# Reshaping a nanobody interface against a UbiC transcription regulator-associated domain

The target is a UbiC transcription regulator-associated domain-containing protein from Paraburkholderia.

Target sequence: MLCVRKTIWMDDAPIMHDTTYLSPDIGNEVVDEFGERFVVDALVRHSIHVTKTHLVIDAAPASAEVEEIFGIPNGYPMLRRLYRMVTSDPGITVYGVLQAPFDRLACTVDFP

Starting nanobody: EVQLVESGGGLVQAGGSLRLSCVASGITGIMIGMAWYRQPPGNERDWVATINLKKLQYADSVKGRFTVSRDNAKNTLYLQMNSLEPEDTATYYCWDDFGLIWGQGTLVTVSS

Modelled complex:
């Protein structure tokens, strides 16, 4: 399983950290070489169609890894988006976690 | 339920202009990334343009002719397409990188 980690910055501050796990059949060509493209770009380039996405939005205390990345205290509250993508290629598995400190990102829901 | 609905496609002569809209409903991330892709008939889906927090990026083939913008109050992503060419004929899809979801697509046909 390949693991792609990307920290998204706004100005000089980290806003989000995205960890994506990809089947090695995609290879190291899933590159964030510019830090500007989505994981879906790699899937599209490899002719892999996402047929269904399972998504969970929750909150959890920060792990040691993200504490260091964001410069936050132990166990700081994090907004998380967990996902798993079902694809057109049964040998290809994509899942991951996007995390942000609770005071740096919000999720909106529109009601009628 | 999270939905993206594209509109504004149609038939246009070469050299003409169209403006596409993508209205997001349900859970969307504040200031996260959104993108336009297109799928020419019988071909793979290609990246067109991305808007994230502070960056706008365009595929070389559309740079200078297409402009992406966003109205956060309306949860709407726009694609202004100018100087259209027959090679721009495709179904255009909106992608939301927080919800990890595609829109249904809107067909653009550019006649010579």
């Amino acid at each position: 399983m390949l693991c792609v980690r990307k920290t998204i910055w706004m100005d000089d501050a980290p806003i989000m950290h995205d960890t994506t796990y990809l089947s090695p059949d995609i290879g190291n060509e899933v590159v964030d070489e510019f830090g500007e493209r989505f994981v879906v770009d790699a899937l599209v380039r490899h002719s892999i169609h996402v047929t269904k996405t399972h998504l969970v939005i929750d909150a959890a205390p920060a792990s040691a890894e993200v504490e260091e990345i964001f410069g936050i205290p132990n166990g700081y509250p994090m907004l998380r988006r967990l996902y798993r993508m079902v694809t057109s290629d049964p040998g290809i598995t994509v899942y991951g976690v996007l995390q942000a400190p609770f005071d740096r990102l919000a999720c909106t829901v529109d009601f009628p | 339920e999270v939905q993206l609905v594209e509109s504004g496609g149609g038939l246009v002569q070469a050299g003409g202009s169209l403006r596409l809209s993508c209205v997001a409903s349900g859970i969307t991330g504040i200031m996260i990334g959104m993108a336009w892709y297109r799928q020419p008939p019988g071909n793979e889906r290609d990246w067109v343009a991305t808007i994230n927090l502070k960056k706008l990026q365009y595929a070389d083939s559309v740079k200078g002719r297409f402009t992406v913008s966003r109205d956060n109050a309306k949860n709407t992503l726009y694609l202004q397409m100018n100087s259209l060419e027959p090679e721009d004929t495709a179904t255009y899809y909106c992608w939301d990188d927080f919800g990890l979801i595609w829109g249904q697509g809107t067909l653009v046909t550019v006649s010579s």

The site spans target strands bearing Met16, Ile57 and Arg81, a helical patch around Val40, and loops containing Phe38 and Leu105 to Asp110. All three nanobody binding loops (CDR1, CDR2 and CDR3) take part, along with framework residues. Numbering is sequential along each chain and follows no antibody scheme.

All structures and outcomes here are computed, not measured. Each variant is built on, and compared with, the baseline: the best design so far.

## 1. G29F

Gly29 in CDR1 only grazes target Ala106. With phenylalanine in its place, the variant ranks lower. No reliable pose emerges, so the cause is uncertain; in this background the loop may need glycine's flexibility or lack room for a ring.

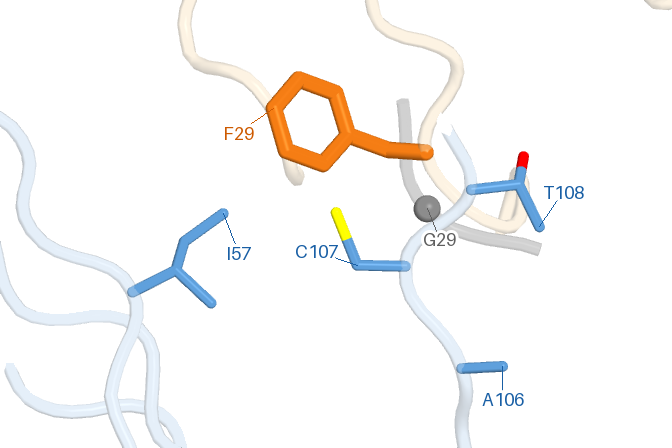
G29F, with the old residue in gray, the new side chain in orange, and target Ile57, Ala106, Cys107 and Thr108 in blue. The close-ups each come from a single predicted structure, whose polar contacts are dashed; the text goes by what most predictions agree on, which may be fewer bonds.

## 2. I30L/T50K

Ile30 in CDR1 rests against target Ala106 and Thr108, and Thr50 in CDR2 against target Phe38. Predicted binding is weaker after these swaps. Leu30 makes only glancing contact, and although Lys50 still meets Phe38, framework Trp47 and Trp102 lose target Arg37 and Val44, respectively. Either the altered branching or the long, charged lysine could loosen the fit.

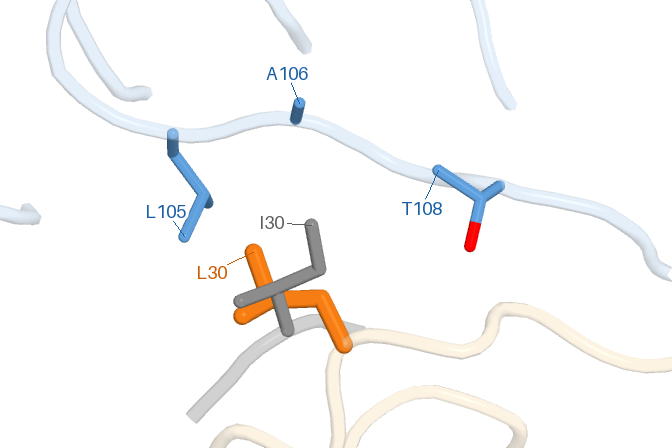
I30L beside target Leu105, Ala106 and Thr108.

## 3. I32P

Ile32 in CDR1 lies against target Met16 and Leu105. The proline variant underperforms in silico. Pro32 keeps Met16 and trades Leu105 for target Leu98, while binder Ala35 loses target Phe38. Proline's constrained backbone may shift the neighboring residues.

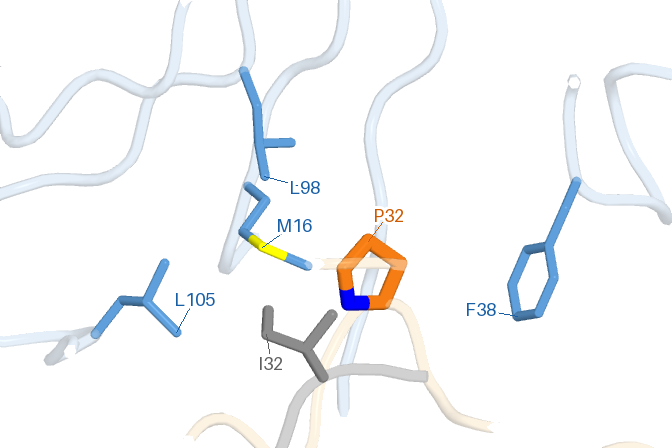
I32P among target Met16, Phe38, Leu98 and Leu105.

## 4. K55G/L100F

Lys55 in CDR2 forms a salt bridge with target Glu36. Leu100 in CDR3 nestles among target Thr53, Arg81, Tyr83 and Met85, its backbone hydrogen-bonded to Thr53. This variant ranks lower and has no dependable pose. The lost charge or an oversized ring could be responsible.

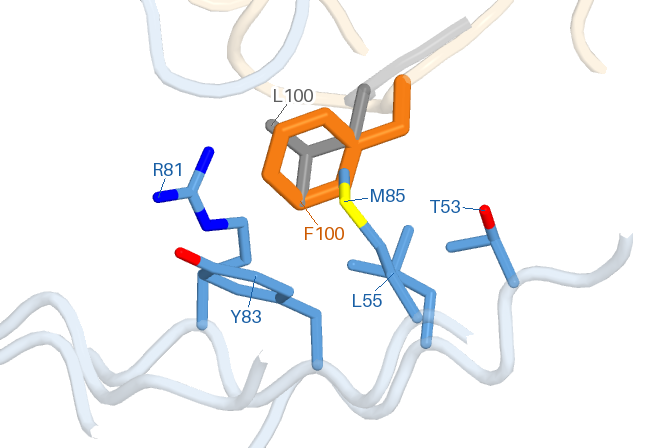
L100F with target Thr53, Arg81, Tyr83 and Met85.

## 5. I27V/T50W

Ile27 in CDR1 contacts target Ile57, Cys107 and Val109, while binder Thr50 sits on target Phe38. Shortening the first and enlarging the second makes predicted binding far weaker. The nanobody cannot be placed with confidence. Crowding by tryptophan is plausible, but the valine's effect cannot be separated from it.

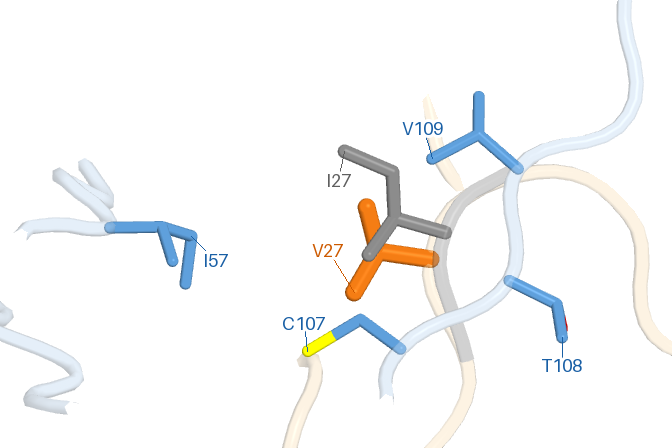
I27V near target Ile57, Cys107 and Val109.

## 6. L53G

Leu53 in CDR2 leans on target Met10, and this swap removes its side chain. The variant ranks higher and becomes the baseline.

Gly53 only brushes target Trp9 and Met10, but contacts appear elsewhere: binder Asn52 with target Phe38, binder Ile32 with target Ile15, and a hydrogen bond from the binder's Gly26 backbone to target Asp110. Binder Leu100 loses target Arg81. Glycine may let the loops settle more closely, repaying the packing given up.

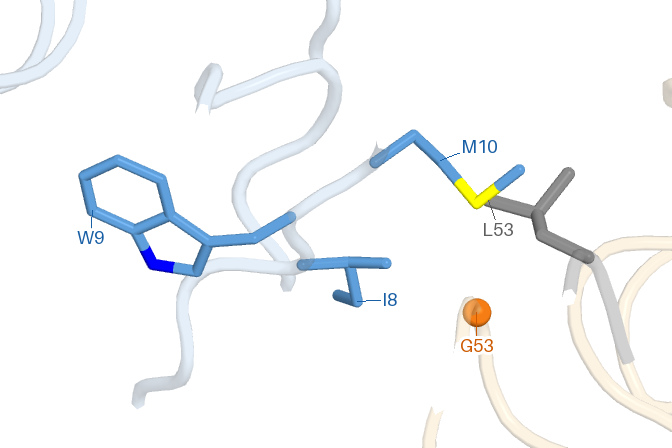
L53G beside target Ile8, Trp9 and Met10.

## 7. D97N

Asp97 in CDR3 touches target Phe38, hydrogen-bonds through its backbone to target Arg81, and lies near the like-charged target Asp18. Asparagine offers a similar shape without the charge. The variant is predicted to bind much more weakly, and no trustworthy pose results. The contacts do not explain this, but they show that an apparent repulsion is not always worth removing.

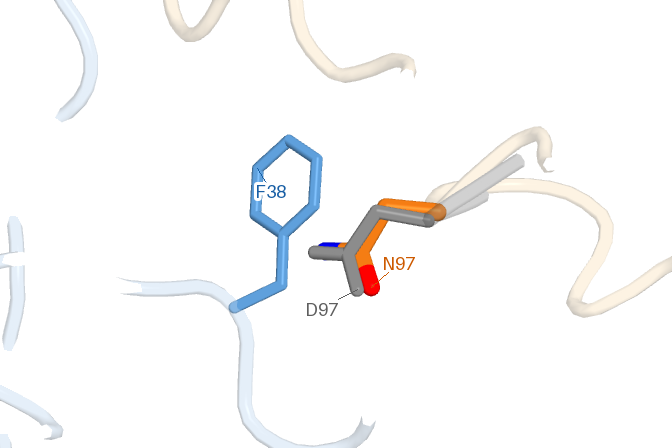
D97N next to target Phe38.

## 8. G29F/K54D

Binder Gly29 skims target Ala106, and Lys54 in CDR2 forms a salt bridge with target Asp11. The double swap outperforms the baseline in silico, and both changes are carried forward.

Phe29 meets target Cys107. Asp54 pairs backbone to backbone with target Trp9, contacts target Met10 and hydrogen-bonds to the backbone of Asp11, while binder Gly26 loses its bond to target Asp110. The new bonds may outweigh the repulsion between aspartates. Because G29F alone ranks lower in variant 1, it may depend on K54D or L53G, or simply be carried along.

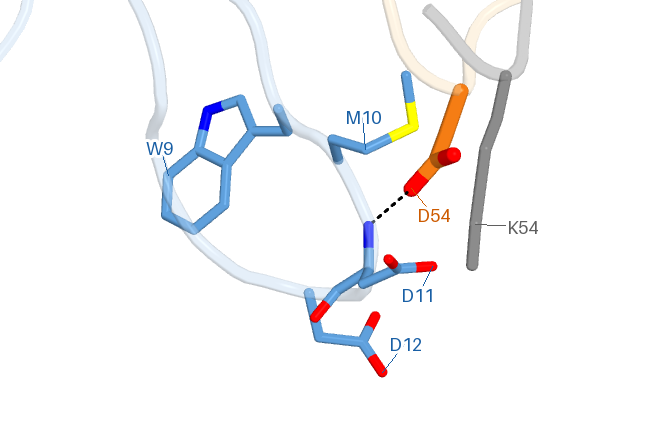
K54D against target Trp9, Met10, Asp11 and Asp12.

## 9. G26L/A35G

In CDR1, Gly26 hardly reaches target Asp110, and Ala35 sets its methyl group against target Phe38. Together the swaps weaken predicted binding. Leu26 gains a backbone hydrogen bond with Asp110, but Gly35 scarcely meets Phe38 and binder Tyr37 loses target Val44. The lost hydrophobic packing probably costs more than the bond returns.

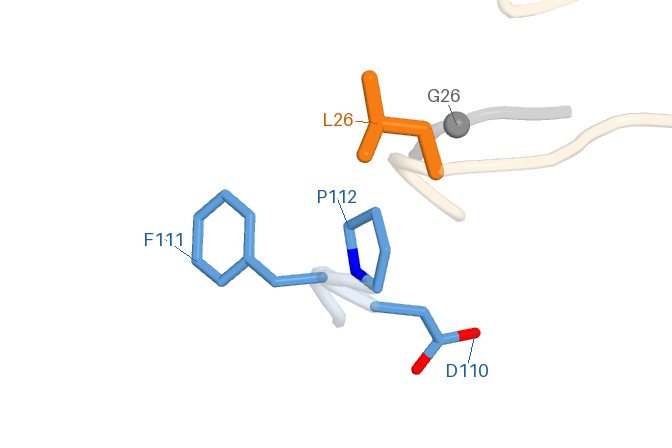
G26L near target Asp110, Phe111 and Pro112.

## 10. G33E/N52F

Gly33 in CDR1 lightly touches target Phe38, while Asn52 in CDR2 contacts both that ring and target Ile8. This variant ranks far lower.

Glu33 forms a salt bridge with target Lys6 but lies against hydrophobic target Ile8, Met16 and Phe38, close to target Asp18. Phe52 meets target Glu36 and Phe38, and binder Phe98 loses target Ile57. Burying a carboxylate near another may be costly despite the added contacts, though Phe52 could also contribute.

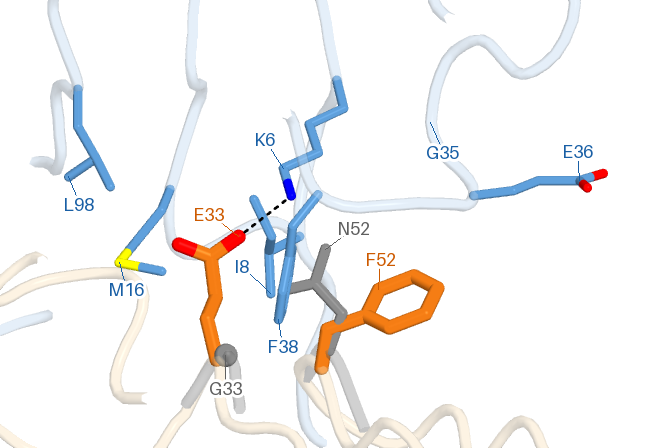
G33E/N52F among target Lys6, Ile8, Met16, Glu36 and Phe38.

## 11. I27R/G53A

Binder Ile27 rests on target Val109, and binder Gly53 skirts target Ile8, Trp9 and Met10. The pair of swaps underperforms badly in silico. Arg27 keeps Val109 and Ala53 meets Met10, yet binder Asp54 loses its backbone pairing with Trp9, binder Asn52 loses Ile8, and binder Tyr37 loses its hydrogen bond to target Asp41. Even a methyl group at 53 may displace CDR2, although arginine's part is unresolved.

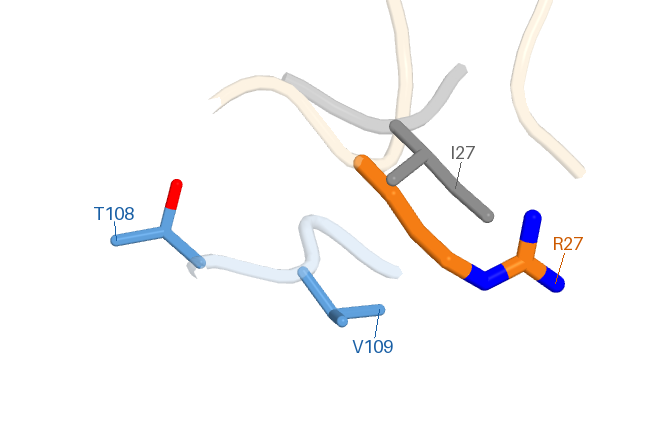
I27R beside target Thr108 and Val109.

## 12. F29G/Q57E

Binder Phe29 contacts target Cys107, and Gln57 in CDR2 contacts target Glu36. The ranking is essentially unchanged, so the baseline stays. Gly29 retains only faint contact, while Glu57 touches target Gly35 and hydrogen-bonds to the Glu36 backbone. Either the ring contributes little at this stage or the swaps offset each other.

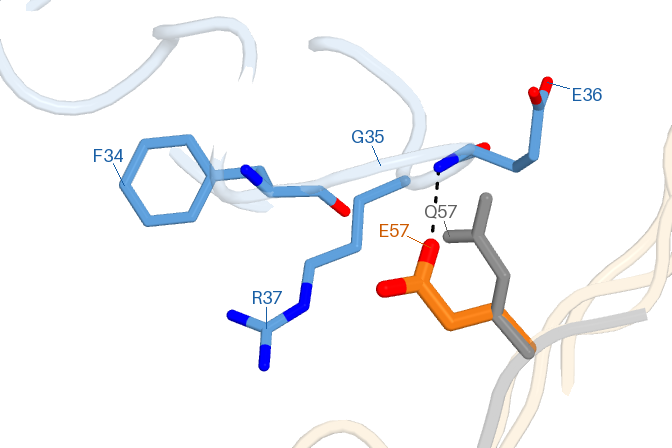
Q57E alongside target Gly35, Glu36 and Arg37.

## 13. Q57N/F98L

Binder Gln57 lies against target Glu36. Phe98 in CDR3 contacts target Ile57, Arg81 and Leu98, with a backbone hydrogen bond to Arg81. With both side chains smaller, the variant is predicted to bind more tightly and becomes the baseline.

Asn57 keeps Glu36. Binder Leu98 preserves the backbone bond and touches target Met16 and Leu98, while binder Phe29 now reaches target Ile57, Arg81 and Leu105. Binder Thr50 gains a hydrogen bond to the Glu36 backbone and binder Trp95 gains target Met85, though binder Ile30 loses Leu105. Leucine may free room for Phe29, but neither swap is tested alone.

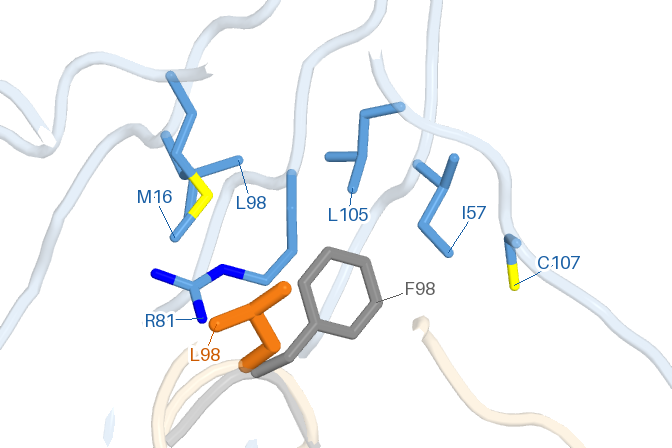
F98L among target Met16, Ile57, Arg81 and Leu98.

## 14. F29Y/T50V

Binder Phe29 sits among target Ile57, Arg81, Leu105 and Cys107; binder Thr50 touches target Phe38 and bonds to the target's Glu36 backbone. Adding a hydroxyl at 29 and removing one at 50 lowers the ranking. Tyr29 keeps only Cys107, and Val50 keeps Phe38 without the hydrogen bond. Binder Tyr37, Trp95 and Leu100 also shed contacts. Each swap plausibly mismatches the polarity of its surroundings.

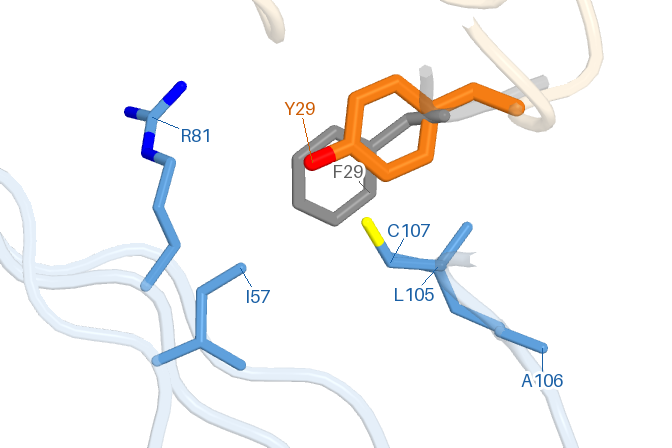
F29Y with target Ile57, Arg81, Leu105 and Cys107.

## 15. W95M/D97W

In CDR3, Trp95 covers target Phe38, Val40 and Met85, and Asp97 engages target Phe38 and Arg81. Predicted binding is far weaker, with no reliable pose to inspect. Losing aspartate may suffice, as in variant 7, but methionine also lacks tryptophan's broad, flat surface.

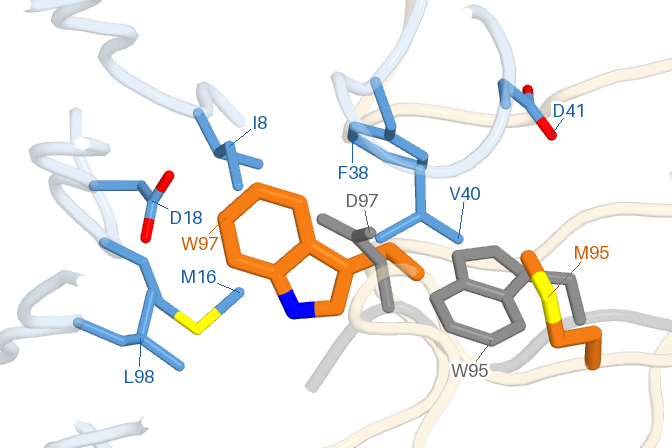
W95M/D97W near target Met16, Asp18, Phe38 and Val40.

## 16. L98I/L100I

Binder Leu98 touches target Met16 and Leu98, while binder Leu100 touches target Thr53, Tyr83 and Met85. The isoleucine variant ranks about level and is not carried forward. Both positions keep these partners, Ile100 adds a backbone hydrogen bond to Thr53, and binder Trp95 loses target Phe38. These patches appear to tolerate either branching pattern.

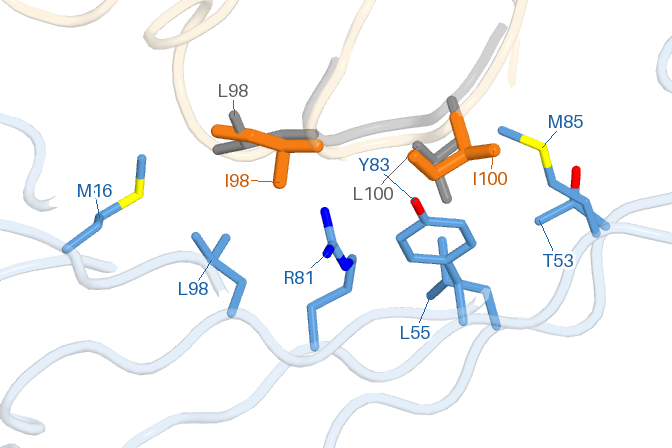
L98I/L100I against target Met16, Thr53, Tyr83, Met85 and Leu98.

## 17. F29L/D97Y

Binder Phe29 occupies the patch around target Ile57 and Cys107, and binder Asp97 adjoins target Asp18, Phe38 and Arg81. The variant ranks far below the baseline and yields no convincing pose. Leu29 may contribute, but the similar results with asparagine, tryptophan and tyrosine at 97 suggest a need for aspartate.

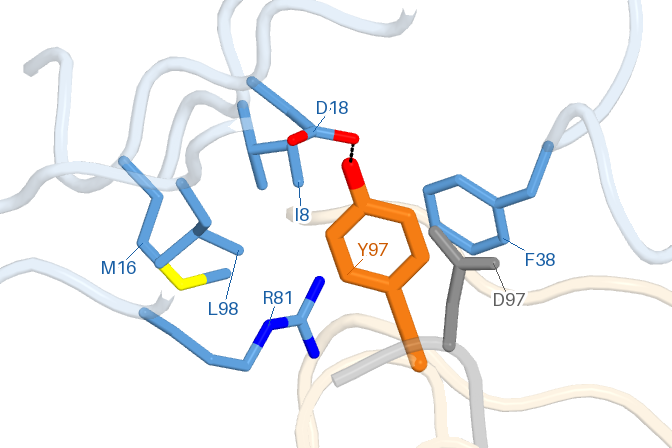
D97Y among target Met16, Asp18, Phe38 and Arg81.

## 18. I30H/L100G

Binder Ile30 now only grazes target Ala106, whereas binder Leu100 lies across target Thr53, Tyr83 and Met85. This variant is predicted to bind more weakly. His30 remains peripheral, and Gly100 makes a backbone hydrogen bond to Thr53 but gives up the packing. Elsewhere, binder Trp95 and Leu98 gain contacts and binder Ile32 loses target Met10. The missing leucine side chain is the likelier cause.

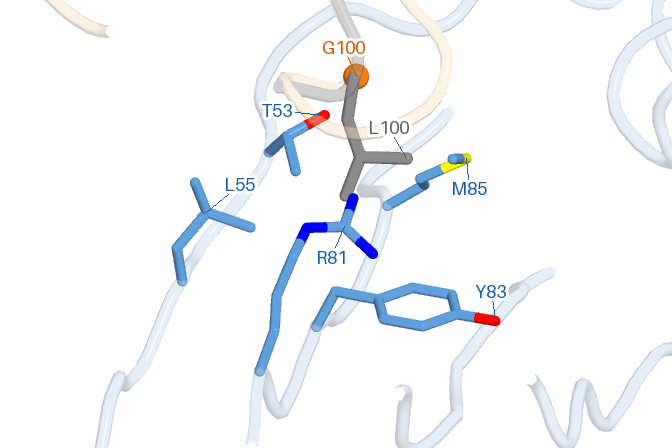
L100G beside target Thr53, Tyr83 and Met85.

## The resulting design

The best design is variant 13, which carries G29F/L53G/K54D/Q57N/F98L. It ranks far higher than the starting nanobody, and its interface is predicted with confidence.

Final sequence: EVQLVESGGGLVQAGGSLRLSCVASGITFIMIGMAWYRQPPGNERDWVATINGDKLNYADSVKGRFTVSRDNAKNTLYLQMNSLEPEDTATYYCWDDLGLIWGQGTLVTVSS

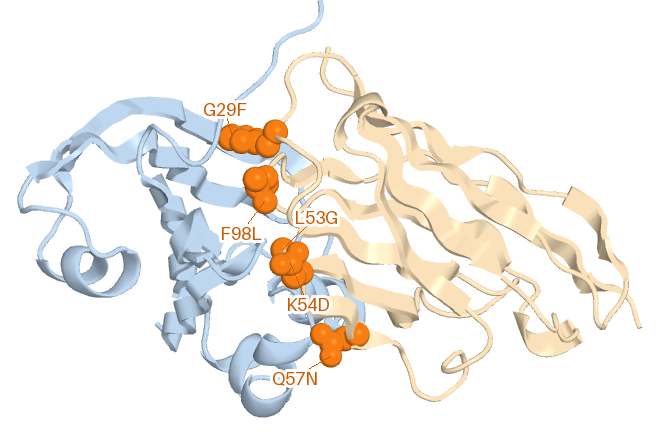
The final complex, with the target pale blue, the binder pale orange, and side chains that differ from the start as orange spheres.

## What this target wants from a binder

The predictions favor close packing around target Phe38, Val40 and Val44, supplied by binder Ala35, Tyr37, Thr50, Asn52, Trp95 and Trp102. In CDR3 they favor aspartate at 97 and medium aliphatic side chains, leucine or isoleucine, at 98 and 100, with the backbone bonded to target Arg81.

In CDR1, the favored arrangement has hydrophobic Ile27 and Ile32, hydrogen bonds from Gly26 and Thr28 to target Asp110 and Thr108, and Phe29, which packs more fully in the design bearing binder Leu98. In CDR2, it has Gly53 and Asp54, with backbone pairing to target Trp9, and a small hydrogen-bonding residue at 50.

The predictions argue most directly against replacing binder Asp97 or putting proline at 32. Paired swaps add less certain warnings against large residues at 50, glutamate at 33, tyrosine at 29, a side chain at 53, glycine at 35, and glycine or phenylalanine at 100.